The target is an SRPBCC family protein from Streptomyces, and the binder is a nanobody. The site spans a short helical stretch of the target and the neighbouring strands, where charged side chains mix with small hydrophobic patches.

Target sequence: MAHQLRPVGLDFVETAPVRLVFGRETRAAPETVFRALAEDVAGWSRWMTGVRSARPTEGGREVRLRGGVRFAETVIVSTAPEVYAYRVDTANVPGARAWLEEWHLTPYGTGTRVRMTFAMDGTAPFRAVCRLAAPGMGRAIREGIRALDAGL

Starting nanobody: QVQLVETGGGLVQPGGSLRLSCTASGFLFAGYLMNWVRQAPGKGLEWLSGISRFGKKTSYADSVKGRFTISRDNAKNTLYLQMNSLQPDDTAVYFCARSDAADITDDLDALDYWGQGTQVTVSS

A model of the two together, with the target as the first chain:
């Protein structure tokens, strides 16, 4: 069942009990990466493994993952071309209490160094599942970043 | 354009205090770790201190621990260094520098943009 999460600000990237950080370089320029992240929300299903669909909403996004996970999100930072961050307002993930994701982009030659941070809090079982899932989440994020090379 | 501008340097007596400021522009200040580094005359660069994006973590080189305090005010895009108990061997050009790293590090190669520096001279 979907439930409300606690609203958090960007400083949650430093205070969250579970913080998972993944990174990879891409040949795509920062502006190109930022457009794929923030402007072409529906396009997420084409490059991000695990996303079944995504769509923009007023001030946010709705995201459906393969396997039935659903998120309603609010975009809290959209500073092109360097930072895109959103918090989860509602989710059907048992035990999740706070959840923020941040994409940080810096120039790397003519391309981009991409860092993606999951900042999460919840019940002890939820936190354990997040840590167990971390290798798969990291693989999906890094493969998605690589796919931006080809699709951009 | 990323810019970092240090101010607050000057001449001070041994045992004295100074507060340095570094004003940032051209980037999301809260997106980055910030650092202070110094270079004494004829010497190499010495990392002094780093601070996390929202100030929850700080770290100091042993040479300044207990005497210097790093802080930041993200609303003002400003990094600070409070320097107390200054001694002649603290005489140096002081730089602020930005890092896109995930965690504080004393590795100078992790610092991607630097200010032009401010001179601090400690002499009687």
């Amino acid at each position: 069942m979907a439930h409300q999460l606690r609203p958090v600000g960007l400083d949650f990237v430093e205070t969250a009990p579970v913080r998972l950080v993944f990174g990879r370089e891409t040949r795509a320029a920062p502006e190109t990466v930022f457009r794929a992240l923030a402007e072409d929300v529906a396009g997420w299903s084409r490059w991000m493994t695990g996303v079944r669909s995504a769509r923009p909403t007023e001030g946010g996004r709705e995201v459906r993952l393969r396997g039935g996970v659903r998120f309603a999100e609010t975009v809290i930072v959209s500073t092109a071309p360097e930072v895109y961050a959103y918090r989860v307002d509602t989710a059907n993930v048992p035990g999740a209490r706070a959840w923020l994701e941040e994409w940080h982009l810096t120039p790397y030659g003519t391309g981009t160094r991409v860092r993606m941070t999951f900042a999460m809090d919840g019940t002890a079982p939820f936190r354990a599942v997040c840590r167990l899932a971390a290798p798969g989440m990291g693989r999906a994020i890094r493969e998605g970043i690589r796919a931006l090379d080809a699709g951009l | 354009q990323v810019q970092l501008v240090e101010t607050g340097g000057g001449l001070v007596q041994p045992g004295g205090s100074l507060r340095l400021s570094c004003t940032a522009s051209g980037f999301l200040f809260a997106g980055y770790l910030m650092n202070w580094v110094r270079q004494a005359p004829g010497k190499g660069l010495e990392w002094l201190s780093g601070i996390s994006r929202f100030g929850k973590k700080t770290s100091y080189a042993d040479s300044v621990k207990g005497r210097f305090t790093i802080s930041r005010d993200n609303a003002k895009n400003t990094l600070y260094l409070q320097m107390n108990s200054l001694q002649p061997d603290d005489t140096a050009v002081y730089f602020c520098a930005r890092s896109d790293a995930a965690d504080i590090t004393d590795d100078l190669d992790a610092l991607d943009y630097w200010g032009q520096g401010t001179q601090v001279t400690v002499s009687s």

Every structure and effect on binding here is computed, reflecting how a predicted interface is judged rather than any measurement. Residues are numbered sequentially along each chain, not by an antibody scheme.

At the start, the nanobody's CDR1 loop lies by the target's Glu82, Val83 and His104. CDR2 meets the target's helical Leu10, Asp11 and Glu14, and CDR3 reaches its Arg19, Thr106 and Arg115. All substitutions are in the nanobody. Each step builds on the best design so far, and only a step that improves on it is carried forward.

What happens on changing tyrosine 32 to histidine in CDR1 and serine 52 to arginine in CDR2? Tyr32 rests against the target's His104 and Thr106, and Ser52 hydrogen-bonds to its Glu14. The pair is predicted to be strongly deleterious. His32 trades that packing for a hydrogen bond to the target's Glu82, while Arg52 lies against Glu14, near the target's Arg19. Lost packing and charge repulsion may both contribute.

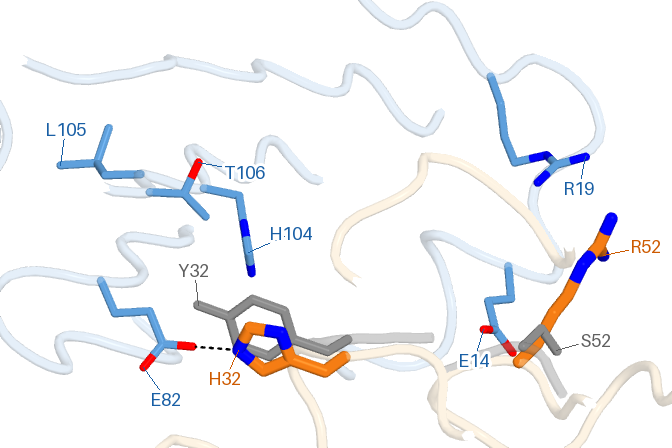
Tyrosine 32 to histidine and serine 52 to arginine, with old side chains gray, new ones orange, and target residues including Glu14, Arg19 and Glu82 blue. Throughout, dashed lines are the polar contacts of just the one model drawn; some don't hold up in repeat predictions, and the text doesn't count them.

How about glycine 31 to serine in CDR1 with aspartate 100 to glycine in CDR3? Gly31 makes a backbone hydrogen bond to the target's His104. Asp100 touches and hydrogen-bonds to the target's Thr106, forms a salt bridge with its Arg113 and has a backbone bond to its Arg115. This step is predicted to be deleterious. Both backbone bonds survive, so the missing side chain at 100 is the likelier cost.

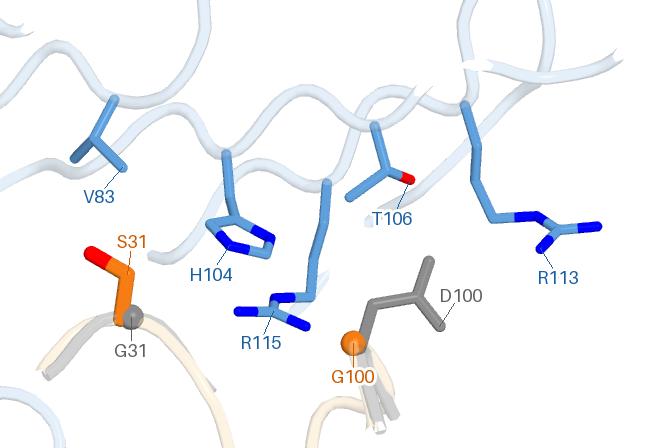
Aspartate 100 to glycine and glycine 31 to serine, by the target's His104, Thr106 and Arg113.

What if serine 52 goes to tyrosine and aspartate 100 to asparagine, altering the partners of the target's Glu14, Thr106 and Arg113? The predicted effect is neutral. Tyr52 leans on Glu14 without the hydrogen bond. Asn100 loses the salt bridge, but holds on to Thr106 and bonds to the target's His104, which suggests that position 100 can do without a charge.

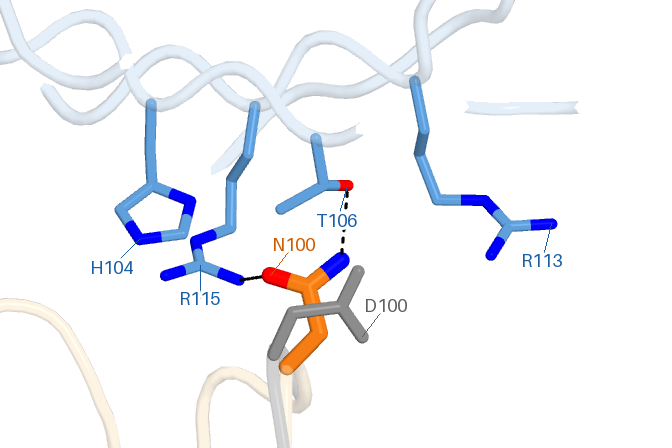
Aspartate 100 to asparagine, among the target's His104, Thr106, Arg113 and Arg115.

What comes of alanine 30 to glutamate and leucine 33 to alanine in CDR1, lysine 56 to glycine in CDR2, and leucine 111 to phenylalanine in CDR3? Of these, only Lys56 has a steady contact, with the target's Glu14. Together they are predicted to be neutral. Gly56 hardly reaches Glu14, while Glu30 now meets the target's Leu10, so a small loss and a small gain may cancel.

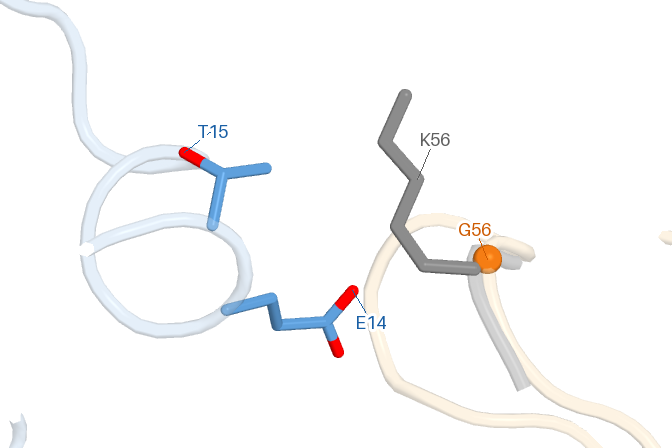
Lysine 56 to glycine, beside the target's Glu14 and Thr15.

How does the design respond to glycine 31 to alanine and, in CDR2, arginine 53 to tyrosine? Gly31 has only its backbone bond to the target's His104. Arg53 has a backbone bond to the target's Glu14 and a salt bridge with its Glu102, and sits near its Arg115. The step is predicted to be beneficial, and both substitutions are kept.

With the backbone bonds intact, Ala31 sets its methyl group against the target's Val83, and Tyr53 covers the target's Leu10, Val13 and Glu102, hydrogen-bonding to the last. Tyrosine probably suits this mixed surface by satisfying the acid without placing a positive charge near Arg115, though either substitution could supply the gain.

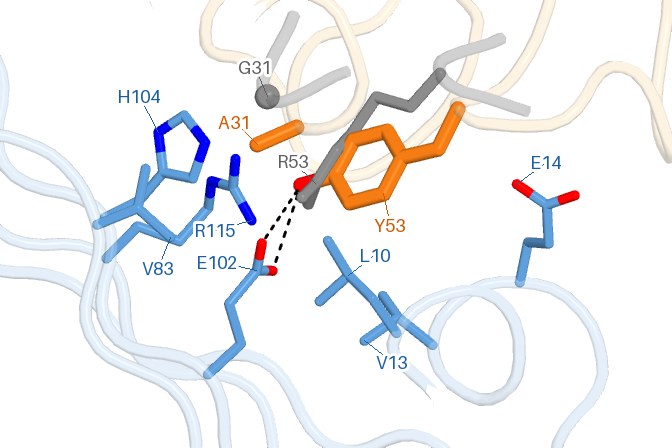
Arginine 53 to tyrosine and glycine 31 to alanine, with the target's Leu10, Val13, Val83 and Glu102.

On this new background, what of leucine 33 to isoleucine with lysine 56 to glycine? Leu33 has no lasting contact, while Lys56 now lies along the target's Glu14 and Thr15 and forms a salt bridge with its Asp11. The combination is predicted to be deleterious. Ile33 stays off the target, and Gly56 retains only a backbone bond to Glu14. Removing the lysine may cost more than before because it is doing more here.

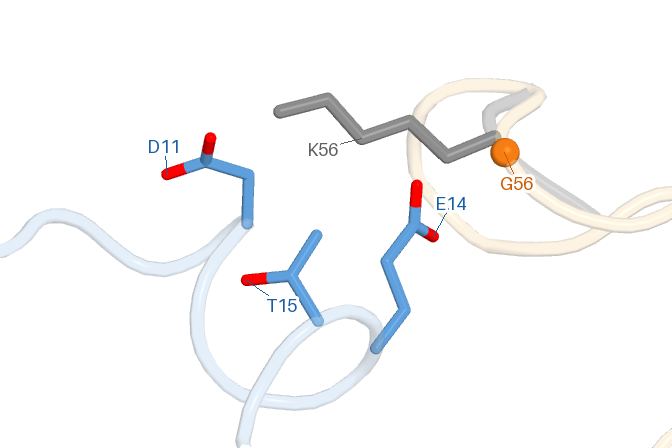
Lysine 56 to glycine, near the target's Asp11, Glu14 and Thr15.

What follows from serine 52 to lysine and tyrosine 53 to glutamate? Both old residues bond to the target's Glu14, and Tyr53 also spans its Leu10, Val13 and Glu102. The predicted effect is strongly deleterious, and the nanobody can no longer be placed reliably. One plausible cause is that Glu53 gives up the ring and brings a negative charge toward two target acids.

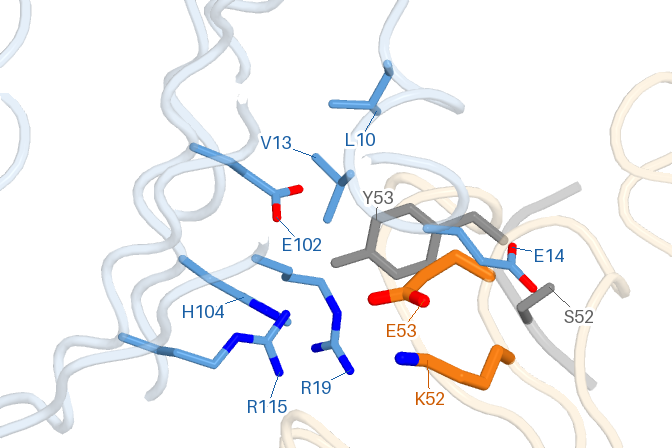
Tyrosine 53 to glutamate and serine 52 to lysine, with the target's Glu14, Arg19 and Glu102.

And tyrosine 32 to phenylalanine, with aspartate 112 to asparagine in CDR3? Tyr32 now hydrogen-bonds to the target's Glu82 and presses against Glu82 and His104, while Asp112 only grazes the target's Thr106. This pair is predicted to be beneficial and joins the best design so far.

Phe32 keeps the packing and extends it to the target's Val83, and Asn112 makes no steady contact. The nanobody's Arg98 gains a salt bridge with Glu82, although its Asp100 loses the one with the target's Arg113. Dropping the hydroxyl may let the ring settle and free Glu82 for the arginine, but the two substitutions are not tested apart.

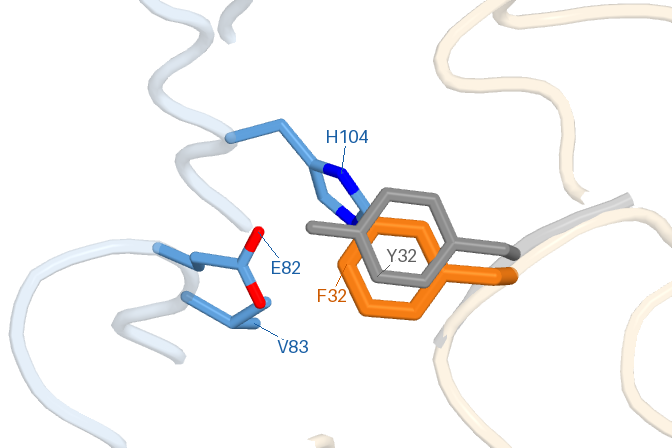
Tyrosine 32 to phenylalanine, by the target's Glu82, Val83 and His104.

What do phenylalanine 54 to tyrosine and glycine 55 to aspartate do in CDR2? Phe54 sits on the target's Leu10, Asp11 and Glu14, and Gly55 just brushes Glu14. They are predicted to be strongly deleterious, leaving no dependable bound structure. An added acid may be repelled by this acidic helix, or the loop may need glycine's flexibility; the new hydroxyl could also play a part.

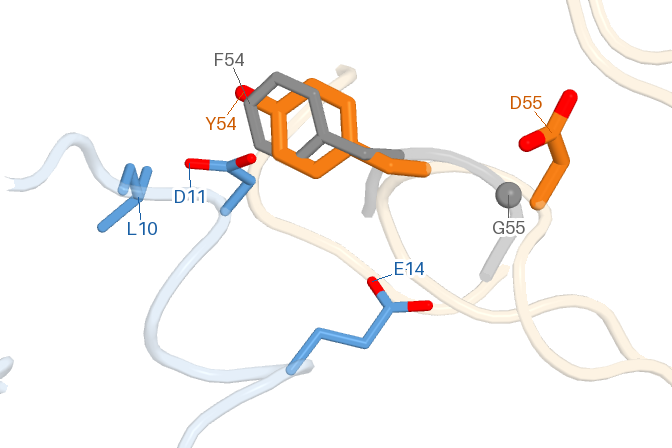
Phenylalanine 54 to tyrosine and glycine 55 to aspartate, at the target's Leu10, Asp11 and Glu14.

How do tyrosine 53 to leucine and phenylalanine 54 to asparagine fare alongside arginine 98 to lysine and alanine 102 to isoleucine in CDR3? The two rings share the target's Leu10, Arg98 pairs with its Glu82, and Ala102 contacts its Arg19 and Arg115. The set is predicted to be severely deleterious. With the binding position uncertain, the loss of both rings is a reasonable suspect, but only that.

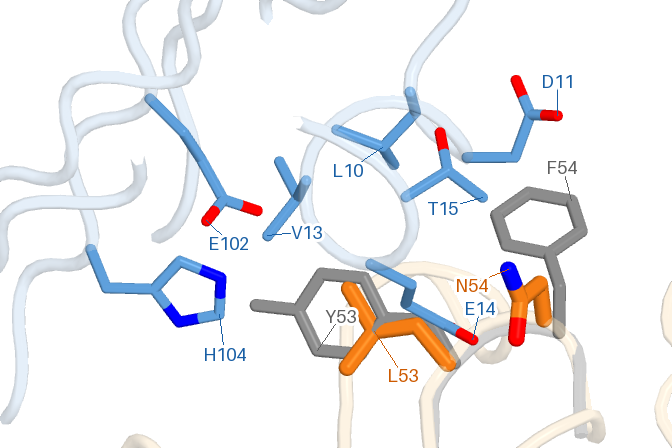
Tyrosine 53 to leucine and phenylalanine 54 to asparagine, overlaid on the earlier design's pose by the target's Leu10, Glu14 and Glu102.

What about phenylalanine 32 to leucine, tyrosine 53 to glutamine, glycine 55 to histidine and lysine 56 to asparagine? Phe32 touches the target's Glu82, Val83 and His104, Tyr53 its Leu10 and Glu102, and the other two lie by its Glu14. The prediction is again strongly deleterious, with no trustworthy placement. Two interface rings disappear here too, which may explain it.

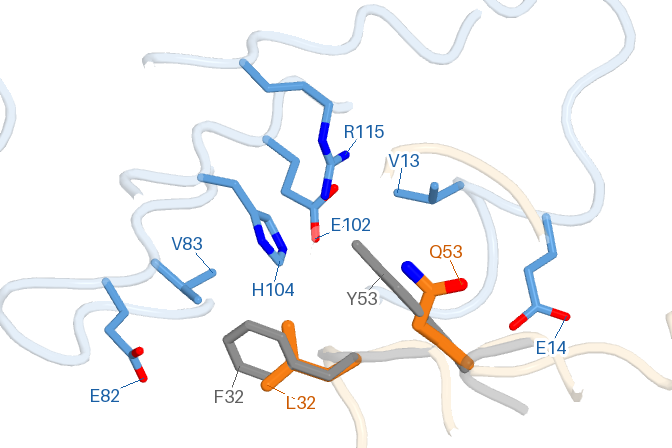
Tyrosine 53 to glutamine and phenylalanine 32 to leucine, overlaid on the earlier design's pose by the target's Val83, Glu102 and His104.

What results from leucine 33 to isoleucine and leucine 111 to phenylalanine, where neither leucine steadily touches the target? The step is predicted to be neutral. Neither replacement engages the target, which probably accounts for the lack of change.

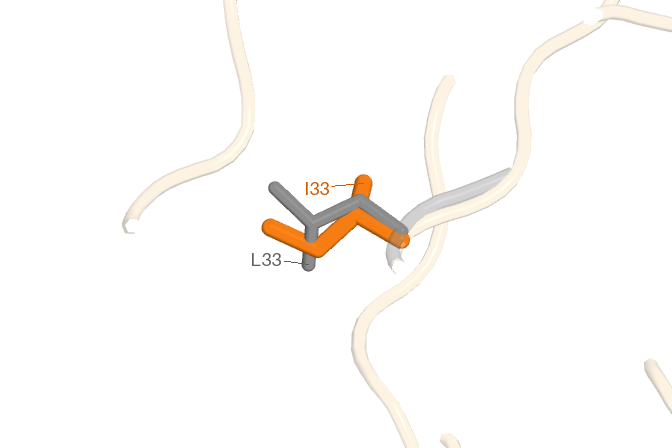
Leucine 33 to isoleucine, with no target residue near enough to show.

What if leucine 33 to isoleucine comes instead with aspartate 106 to serine in CDR3, another position without a steady contact? This too is predicted to be neutral. Both new residues stay out of the interface, so the charge on the nanobody's Asp106 seems to matter little.

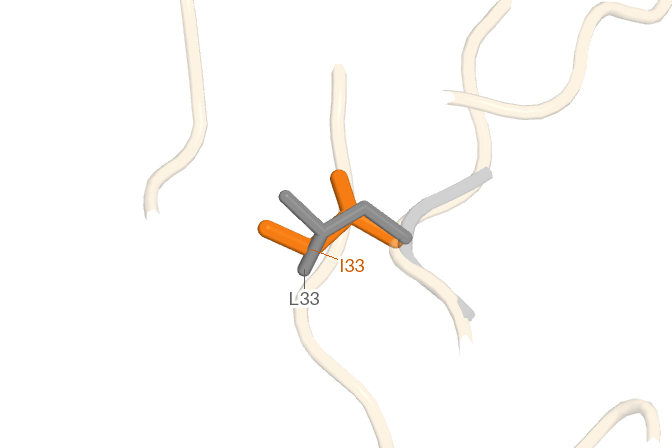
Leucine 33 to isoleucine, with the target outside the view.

How does CDR1 take phenylalanine 27 to tryptophan and alanine 31 to leucine? Phe27 skims the target's Glu82, while Ala31 fits against its Val83 and bonds to its His104. The pair is predicted to be strongly deleterious, and no reliable complex emerges. Leucine may overfill a space that suits a methyl group, though the larger tryptophan could also disturb the loop.

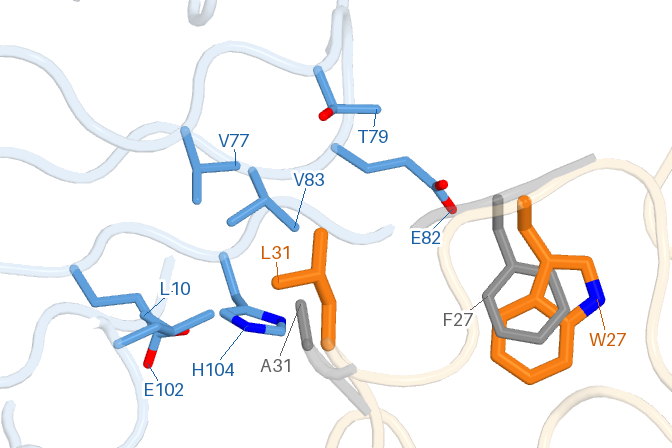
Alanine 31 to leucine and phenylalanine 27 to tryptophan, near the target's Glu82, Val83 and His104.

What is the effect of leucine 33 to isoleucine plus, in CDR3, aspartate 100 to threonine, aspartate 109 to glutamate and leucine 111 to phenylalanine? Only Asp100 engages the target, at Thr106 and through a backbone bond to Arg115. The step is predicted to be beneficial, and all four substitutions are carried forward.

Thr100 keeps the packing and the backbone bond but loses the hydrogen bond to Thr106, and the others still make no steady contact. The substitutions at 33 and 111 are neutral as a pair, which points toward 100, 109 or the combination. The contacts do not explain the gain.

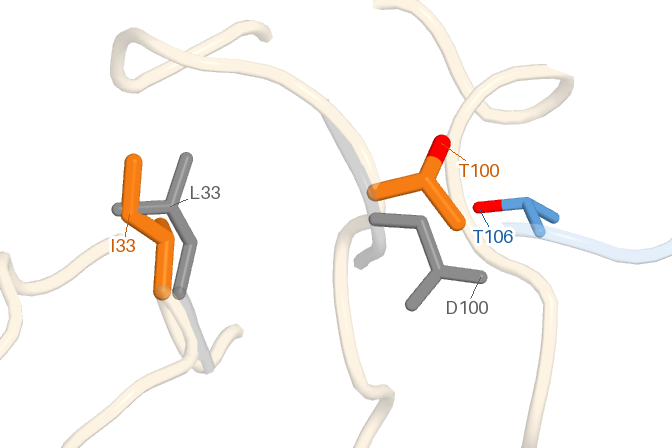
Aspartate 100 to threonine and leucine 33 to isoleucine, with the target's Thr106.

Where do serine 52 to glutamine and phenylalanine 54 to arginine lead? Ser52 hydrogen-bonds to the target's Glu14, and Phe54 covers its Leu10 and Asp11. The predicted result is strongly deleterious. Gln52 touches Glu14 without the bond, and Arg54 forms a salt bridge with Asp11 but leaves Leu10. The new charge pair apparently cannot repay those losses.

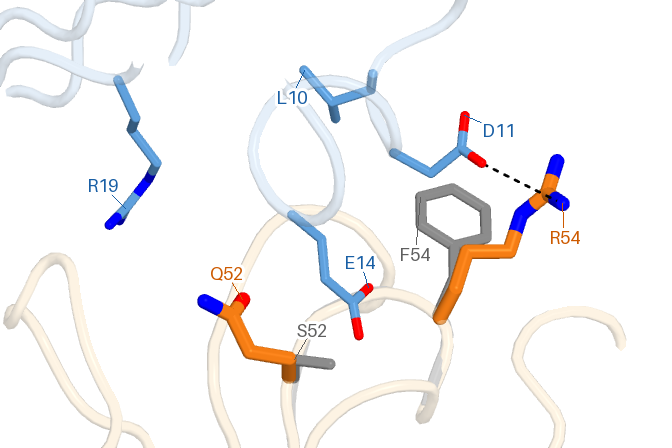
Phenylalanine 54 to arginine and serine 52 to glutamine, by the target's Leu10, Asp11 and Glu14.

What happens with phenylalanine 32 to tyrosine, tyrosine 53 to arginine, lysine 56 to glycine and asparagine 112 to aspartate? Phe32 occupies the patch around the target's Val83, Tyr53 spans its Leu10, Val13 and Glu102, Lys56 lies on its Glu14 and Thr15, and Asn112 grazes its Thr106. The step is predicted to be deleterious. Tyr32 bonds to the target's Glu82 again, and the salt bridge from the nanobody's Arg98 disappears. Arg53 pairs with Glu102 near the target's Arg115, and Gly56 scarcely meets Glu14. Reduced packing at several positions is the likely cause.

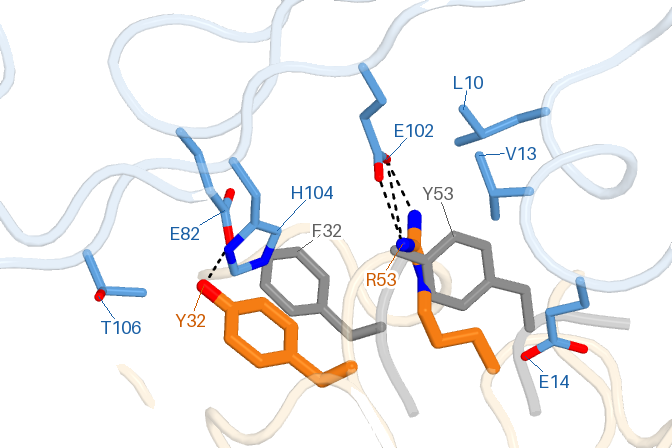
Tyrosine 53 to arginine and phenylalanine 32 to tyrosine, with the target's Leu10, Val13, Glu82 and Glu102.

The best design overall carries Ala31, Phe32, Ile33, Tyr53, Thr100, Glu109, Phe111 and Asn112. Together these substitutions are predicted to be strongly beneficial relative to the start, and the interface is modelled with confidence.

Final nanobody: QVQLVETGGGLVQPGGSLRLSCTASGFLFAAFIMNWVRQAPGKGLEWLSGISYFGKKTSYADSVKGRFTISRDNAKNTLYLQMNSLQPDDTAVYFCARSTAADITDDLEAFNYWGQGTQVTVSS

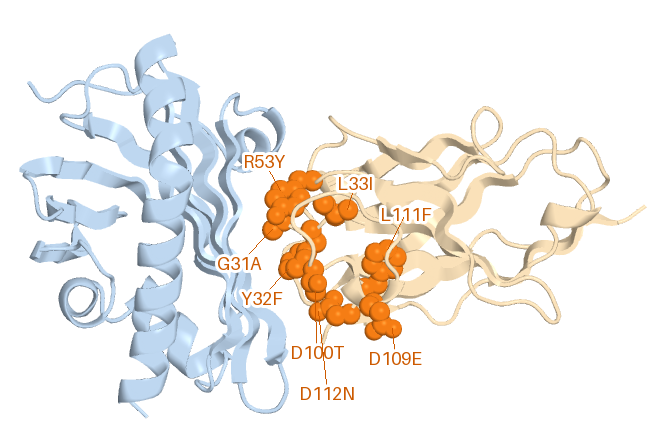
The final complex, with the target pale blue, the nanobody pale orange and side chains that differ from the start as orange spheres.

The predictions favor a binder with three aromatic anchors: Phe32 on the target's Glu82, Val83 and His104; Tyr53 across its Leu10 and Val13, hydrogen-bonding to its Glu102 and His104; and Phe54 on its Leu10 and Asp11. Around these they favor a small Ala31 against the target's Val83, Ser52 bonding to its Glu14, and the long Lys56 side chain along its Glu14 and Thr15. In CDR3, Arg98 and Asp103 pair with the target's Glu82 and Arg19, and position 100 appears to need a small side chain that reaches the target's Thr106, with no charge required.

The predictions disfavor removing the rings, adding acids to CDR2 beside the acidic helix, putting a long positive side chain at 52 near the target's Arg19, crowding position 31, and stripping position 100 to glycine. Because the substitutions come in groups, each of these preferences is an inference, best supported where several steps agree, as they do for the aromatic rings.